User: The target is a DinB family protein.

Target sequence: MNMYCQSAFHQLEIVIASISEMVGQLSEDDLKLRPTEGKYSIGELLEHIAVIPAADGAIIEERSKDEMEQFYESISLKKKEDILEKLFEHFSQLKFQFEHYTEEHLYTETTSWWGVSHTRFEWLLQIIAHMYHHRGQLHAMLVHTYKKDPEIMLFE

Starting minibinder sequence: SKEEYVKFMREIFRSTGIPEDYINMVEEPIRKAEGFDDFLKTLLKGVSEALYYPGFEDQDDPR

Modelled complex:
């Protein structure tokens, strides 16, 4: 794994650790809270977050829309413990995937089932940005729902 | 290079639906980044804070 991927995965570890710490502050009942009608509950957002590394790892390798739908149907994460376990499992799978790319493949473009093309390295940066975006959503939901700041270090 | 950092920043921010006004505001901090690690930290802070920018509309994605 080159130095750029190492830096990227370091930032991904940071976002995952901070999300895990936020989840540790929540009760199972908190997961049911839906601050905005028609949008994610806290539990639904956390399930989405836990799935991203695996889903995006598959998308990078050009899995079809139908294959992705089957993947999403195969996974249901309702409890904090399951969410955290799968988050770390899916992160480890993504890291393993990137550890086995050659330098040539890392900088070769792949195309998502909806027609967007990026190099595998660019996809990694997109994944990390996506995780940080959803952490921002989670933090905002906690601040607004509980009217308190979790007071967690969000950035290195 | 600084031009490459700004190009990557704009590509990533546009793909997430971040408003152009916000993207323009983040350009100077990106240009001041010292190396890839600093660029990455600056980028990710910008992504996280964009949610509080007026006019941002969180979009569903196919992922």

All structures and outcomes here come from computed predictions, not from measurements.

After F36W+Y52L, how well does this binder bind?

Model: Probably about as well as before. In binder helix 3, Trp36 keeps phenylalanine's packing against target Tyr4, Phe121 and Leu125, loses Ser7, and adds a hydrogen bond to the Tyr4 backbone. Leu52 gives up tyrosine's contact with target Ala140. The starting design remains the baseline, the best so far.

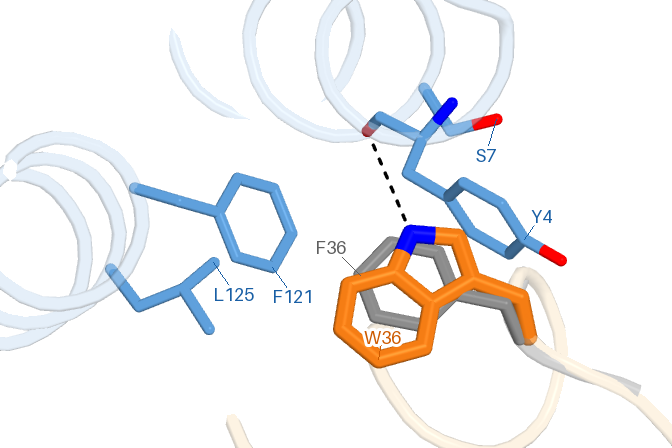
F36W beside target Tyr4, Ser7, Phe121 and Leu125, with the old side chain gray, the new one orange and target residues blue. Dashes in these pictures mark polar contacts in a single prediction; only those that persist from model to model count as bonds in the text.

User: Briefly: I12V and binding?

Model: No appreciable effect is predicted. Ile12 in binder helix 1 rests against target Leu125, whereas valine, one carbon smaller, only grazes target Gln126 and Ala129. The baseline keeps Ile12.

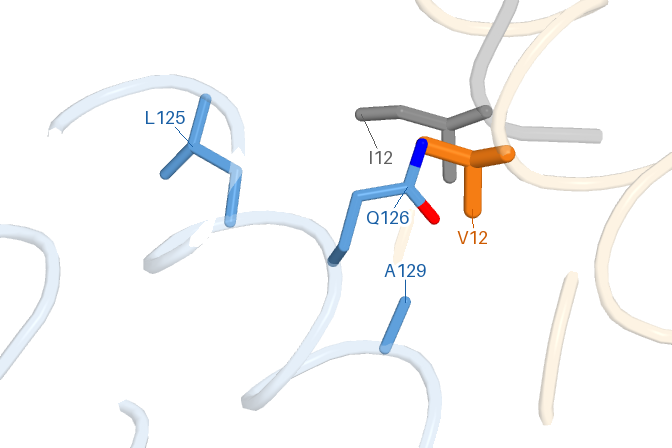
I12V near target Leu125, Gln126 and Ala129.

User: Does the D61N candidate outperform the baseline at binding?

Model: No, they are predicted to perform alike. Asp61 in the binder's terminal loop hydrogen-bonds to target His130, while neutral asparagine merely brushes target Tyr40, His48 and His130. That bond seems dispensable here, but Asp61 stays.

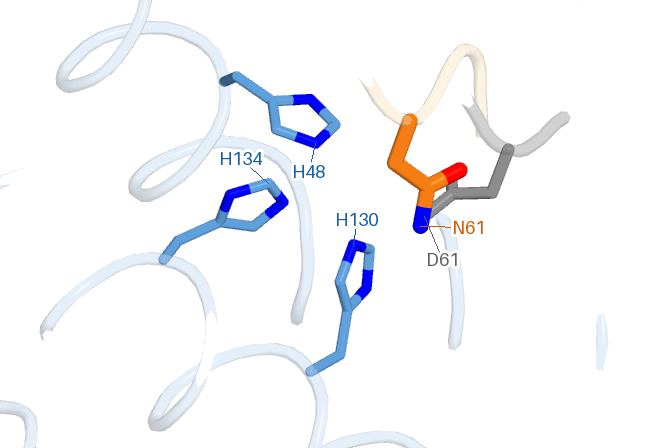
D61N near target His48, His130 and His134.

User: Does K41I strengthen or weaken the complex?

Model: It is predicted to weaken it greatly. Lys41 in binder helix 3 lies against target Glu156, and isoleucine removes a flexible, positive side chain beside that acid. This may explain the loss, but the candidate cannot be placed reliably on the target, so its contacts are unknown. Lys41 stays.

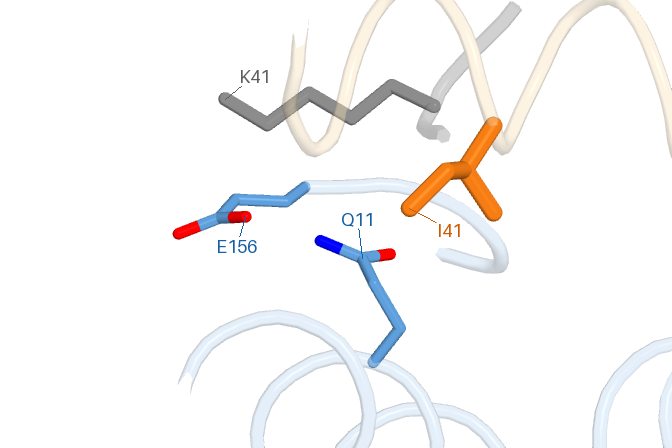
K41I laid onto the earlier design's pose, near target Gln11 and Glu156.

User: Is the interaction likely to be reinforced by T16L?

Model: Yes, a large gain is predicted. Thr16 in binder helix 1 has no lasting contact, whereas leucine reaches target Ala129, His130 and His133. Its longer, nonpolar side chain probably buries the alanine methyl group and parts of the histidine rings. This candidate becomes the baseline.

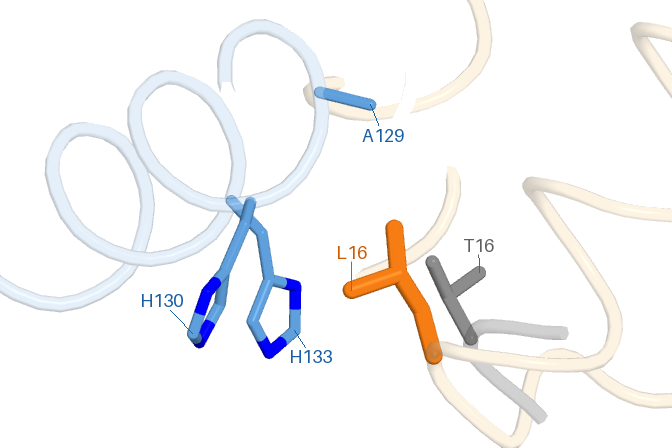
T16L beside target Ala129, His130 and His133.

User: After V47I+L51E, how well does it bind?

Model: Probably much as before. In binder helix 3, Ile47 meets target Ala129, Tyr132 and His133, just as valine does. Glu51 trades leucine's packing against His133 for a hydrogen bond and still touches target Gly136 and Gln137. Neither replacement is kept.

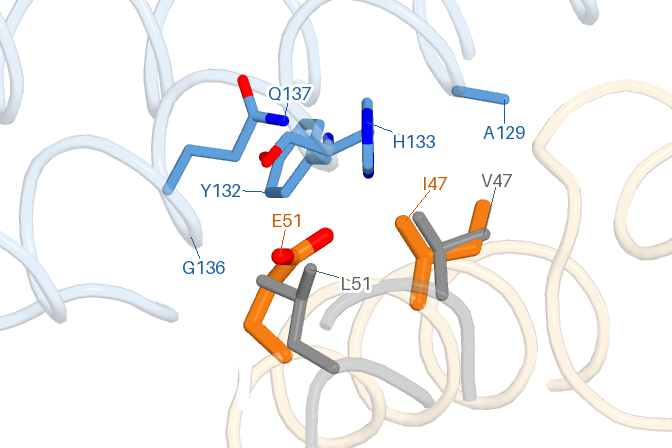
V47I+L51E with target Ala129, Tyr132, His133, Gly136 and Gln137.

User: In short, what does F8I do to binding?

Model: It improves it, in the prediction. Phe8 in binder helix 1 sits against target Glu122 and Leu125, which the smaller isoleucine only skims. The contacts do not explain the gain. F8I joins T16L in the baseline.

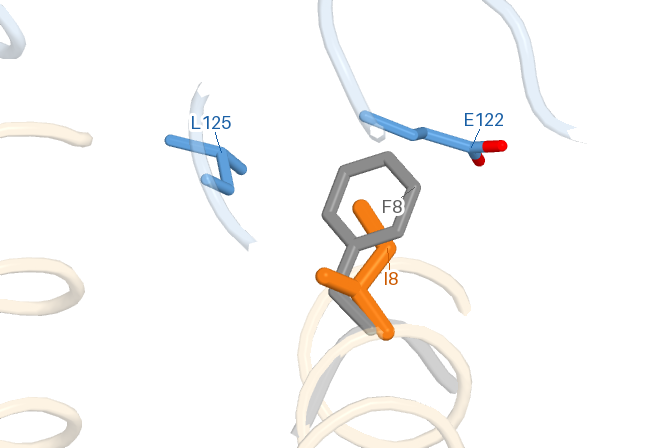
F8I near target Glu122 and Leu125.

User: Does the S15L candidate outperform that baseline?

Model: No, it is predicted to underperform. Ser15 in binder helix 1 hydrogen-bonds to target Gln126. Leucine still touches the glutamine, but its side chain cannot bond to the amide, suggesting that a small polar partner suits this spot. Ser15 stays.

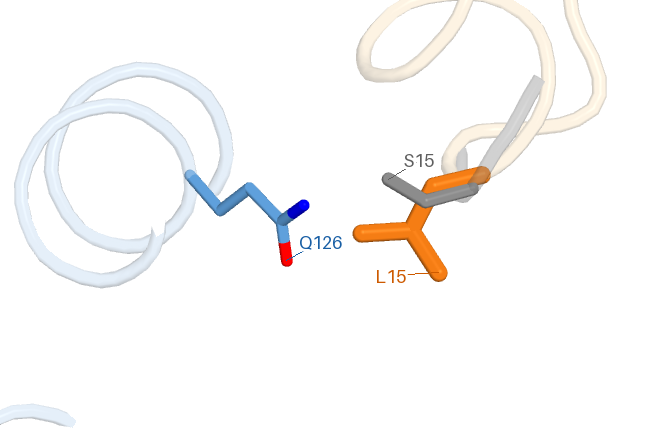
S15L beside target Gln126.

User: Does F36W alone strengthen or weaken the complex?

Model: Neither, as modelled. Binder Trp36 again bonds to the backbone of target Tyr4 and retains packing with Tyr4 and Phe121, while exchanging target Ser7 for Leu125. This patch appears to accept either aromatic residue, and Phe36 remains.

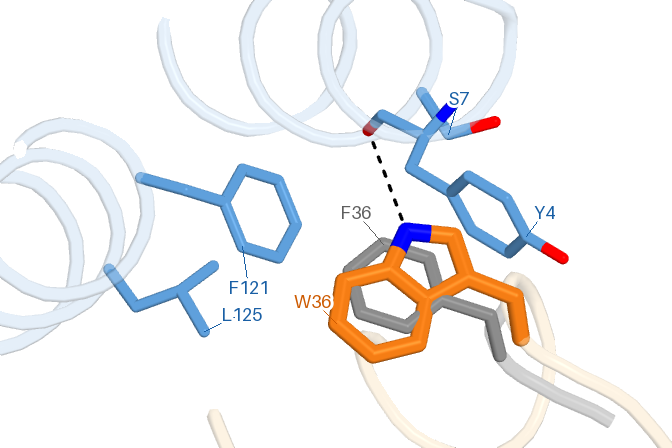
F36W with target Tyr4, Ser7, Phe121 and Leu125.

User: Is E11S+D58Y likely to reinforce the interaction?

Model: No, it is likely left as is. In binder helix 1, Ser11 removes a negative charge near target Glu122 and hydrogen-bonds to target Gln126. In the loop, Tyr58 still touches target Gln137 but loses Asp58's hydrogen bonds to target Lys39, His133 and Gln137. A gain and a loss may cancel, though neither is isolated. The baseline is unchanged.

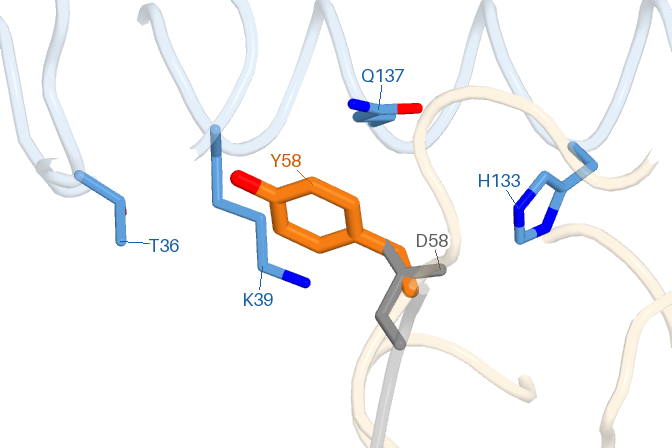
D58Y near target Thr36, Lys39, His133 and Gln137.

User: After K41R, how well does the binder bind?

Model: Probably about as well as before. In this baseline, Lys41 only lightly contacts target Gln11 and Glu156, and arginine just grazes Gln11. Given the earlier isoleucine result, a long, positive side chain may matter more than any particular contact. Lys41 is retained.

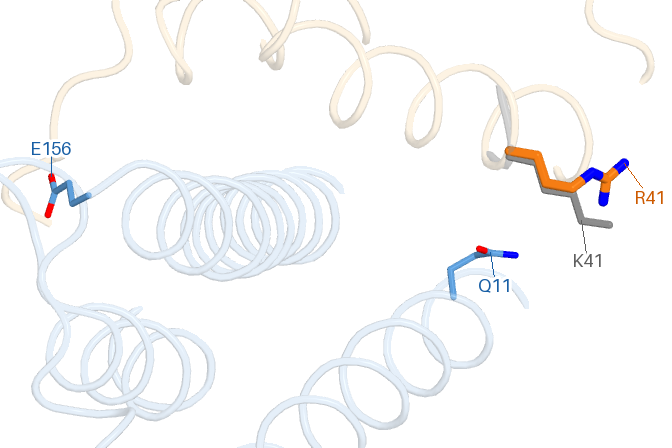
K41R near target Gln11 and Glu156.

User: Briefly: D37H+R63V and binding?

Model: Essentially no effect is expected. His37 in binder helix 3 preserves aspartate's hydrogen bond to target Ser7 and adds one to Glu156. At the binder's tip, Val63 touches target His48, giving up arginine's salt bridge to target Asp56 and its packing with Trp114 and His130. Neither replacement carries forward.

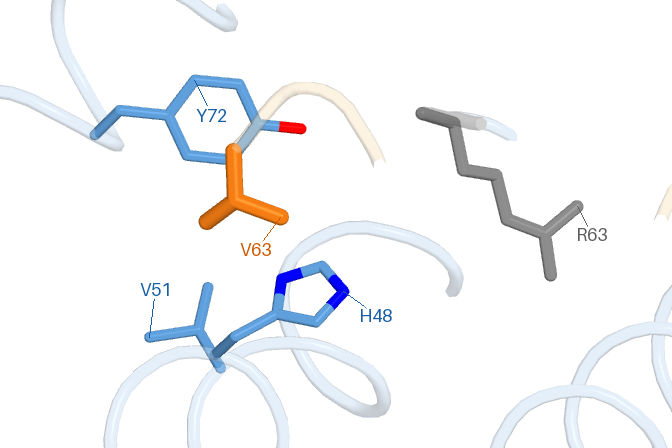
R63V near target His48, Val51 and Tyr72, with the old binder laid onto the new pose.

User: Does the I12T+K45L candidate outperform the baseline?

Model: No, their predicted binding is similar. In binder helix 1, Thr12 keeps isoleucine's contact with target Gln126 but not Leu125. In helix 3, Leu45 loses lysine's contact with target Phe155. Binder Ser15 also loses its hydrogen bond to Gln126, so that bond alone may not explain the S15L result. The baseline stands.

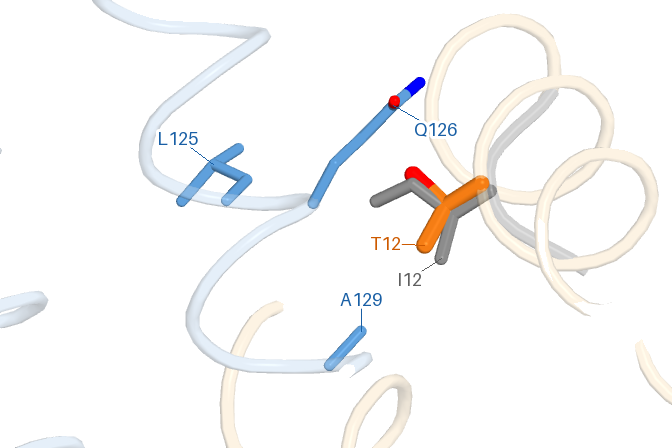
I12T near target Leu125, Gln126 and Ala129.

User: Does F39L strengthen or weaken the complex?

Model: It is expected to do neither. Phe39 in binder helix 3 hardly reaches target Leu125, and leucine makes no persistent contact, so the position seems peripheral to the interface. Phe39 stays.

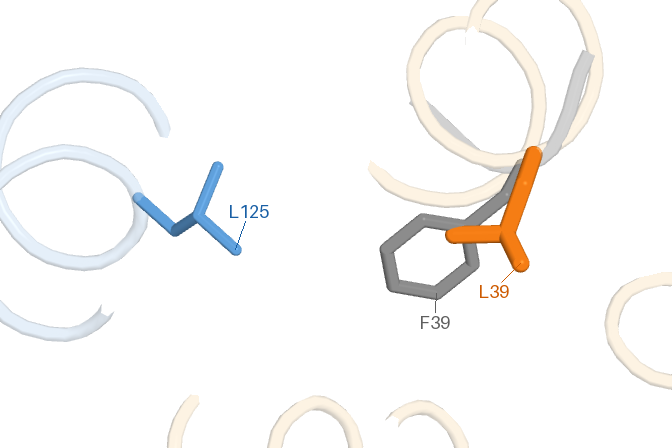
F39L near target Leu125.

User: Is the interaction likely to be reinforced by K7R+S48T?

Model: Yes, it is predicted to be reinforced. Lys7 in binder helix 1 has no regular target partner, while arginine forms a salt bridge with target Glu122, although binder Glu4 now also sits near that acid. In helix 3, Thr48 lies against target Phe155 as serine does, with an extra methyl group. Either replacement could be responsible, and both enter the baseline.

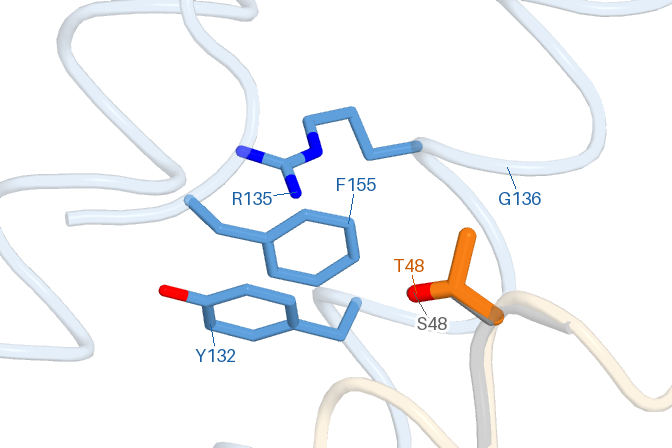
S48T with target Tyr132, Arg135, Gly136 and Phe155.

User: After E11N+L51P, how well does it bind?

Model: Probably less well than before. Asn11 in binder helix 1 removes the like charge near target Glu122 but only brushes target His118, against which glutamate packs. Pro51 loses leucine's contacts with target His133, Gly136 and Gln137, and binder Tyr52 takes over from Phe56 at His133. Proline may also distort helix 3, though the two replacements cannot be judged separately. Neither is kept.

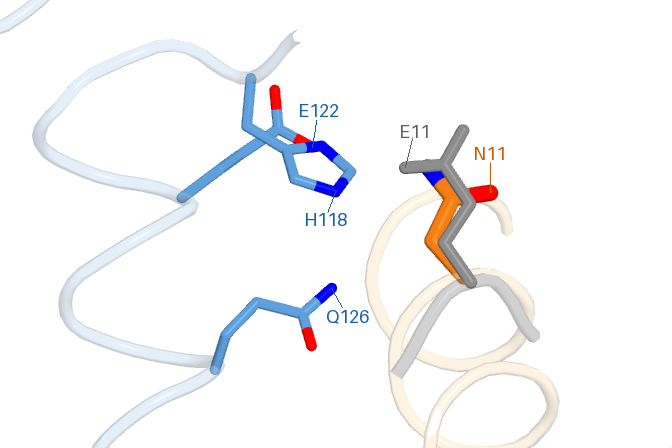
E11N near target His118, Glu122 and Gln126.

User: Which design is best overall, and what does this target want from a binder?

Model: The best carries K7R+F8I+T16L+S48T. It is predicted to bind far better than the start, with a confidently modelled interface.

Its sequence: SKEEYVRIMREIFRSLGIPEDYINMVEEPIRKAEGFDDFLKTLLKGVTEALYYPGFEDQDDPR

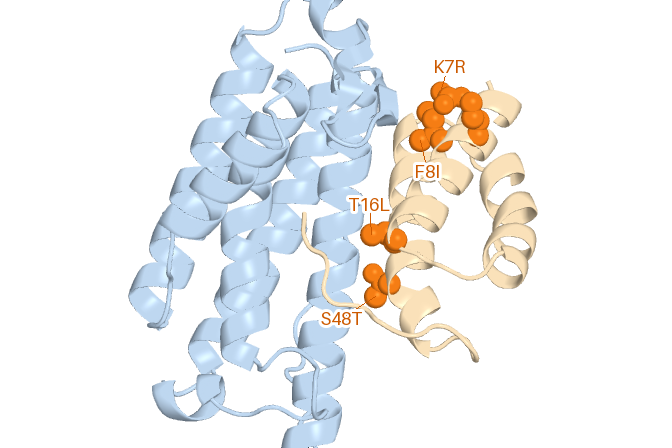
The whole final complex, with the target pale blue, the binder pale orange and side chains that differ from the start as orange spheres.

The predictions favor nonpolar packing along the target's helices, bordered by polar contacts. In binder helix 1, the clearest preference is leucine at 16, against target Ala129, His130 and His133. Isoleucine is favored over phenylalanine at 8, and small, polar serine over leucine at 15, beside target Gln126. Binder Arg7 and Thr48 are favored as a pair, meeting target Glu122 and Phe155 respectively.

Helix 3 supplies an aromatic residue at 36 for target Tyr4 and Phe121, continues the packing through binder Leu40, Leu44, Val47 and Leu51, and appears to need lysine or arginine at 41. Positions 40 and 44 are never varied, so their importance is inferred from contacts alone. The binder's loop adds polar contacts through Asp58, Asp61 and Arg63, though candidates altering them fare about the same.

The predictions argue against isoleucine at 41, leucine at 15, and proline at 51 combined with asparagine at 11. They also give no reason to prefer a replacement merely because it adds a hydrogen bond, as tryptophan at 36 shows.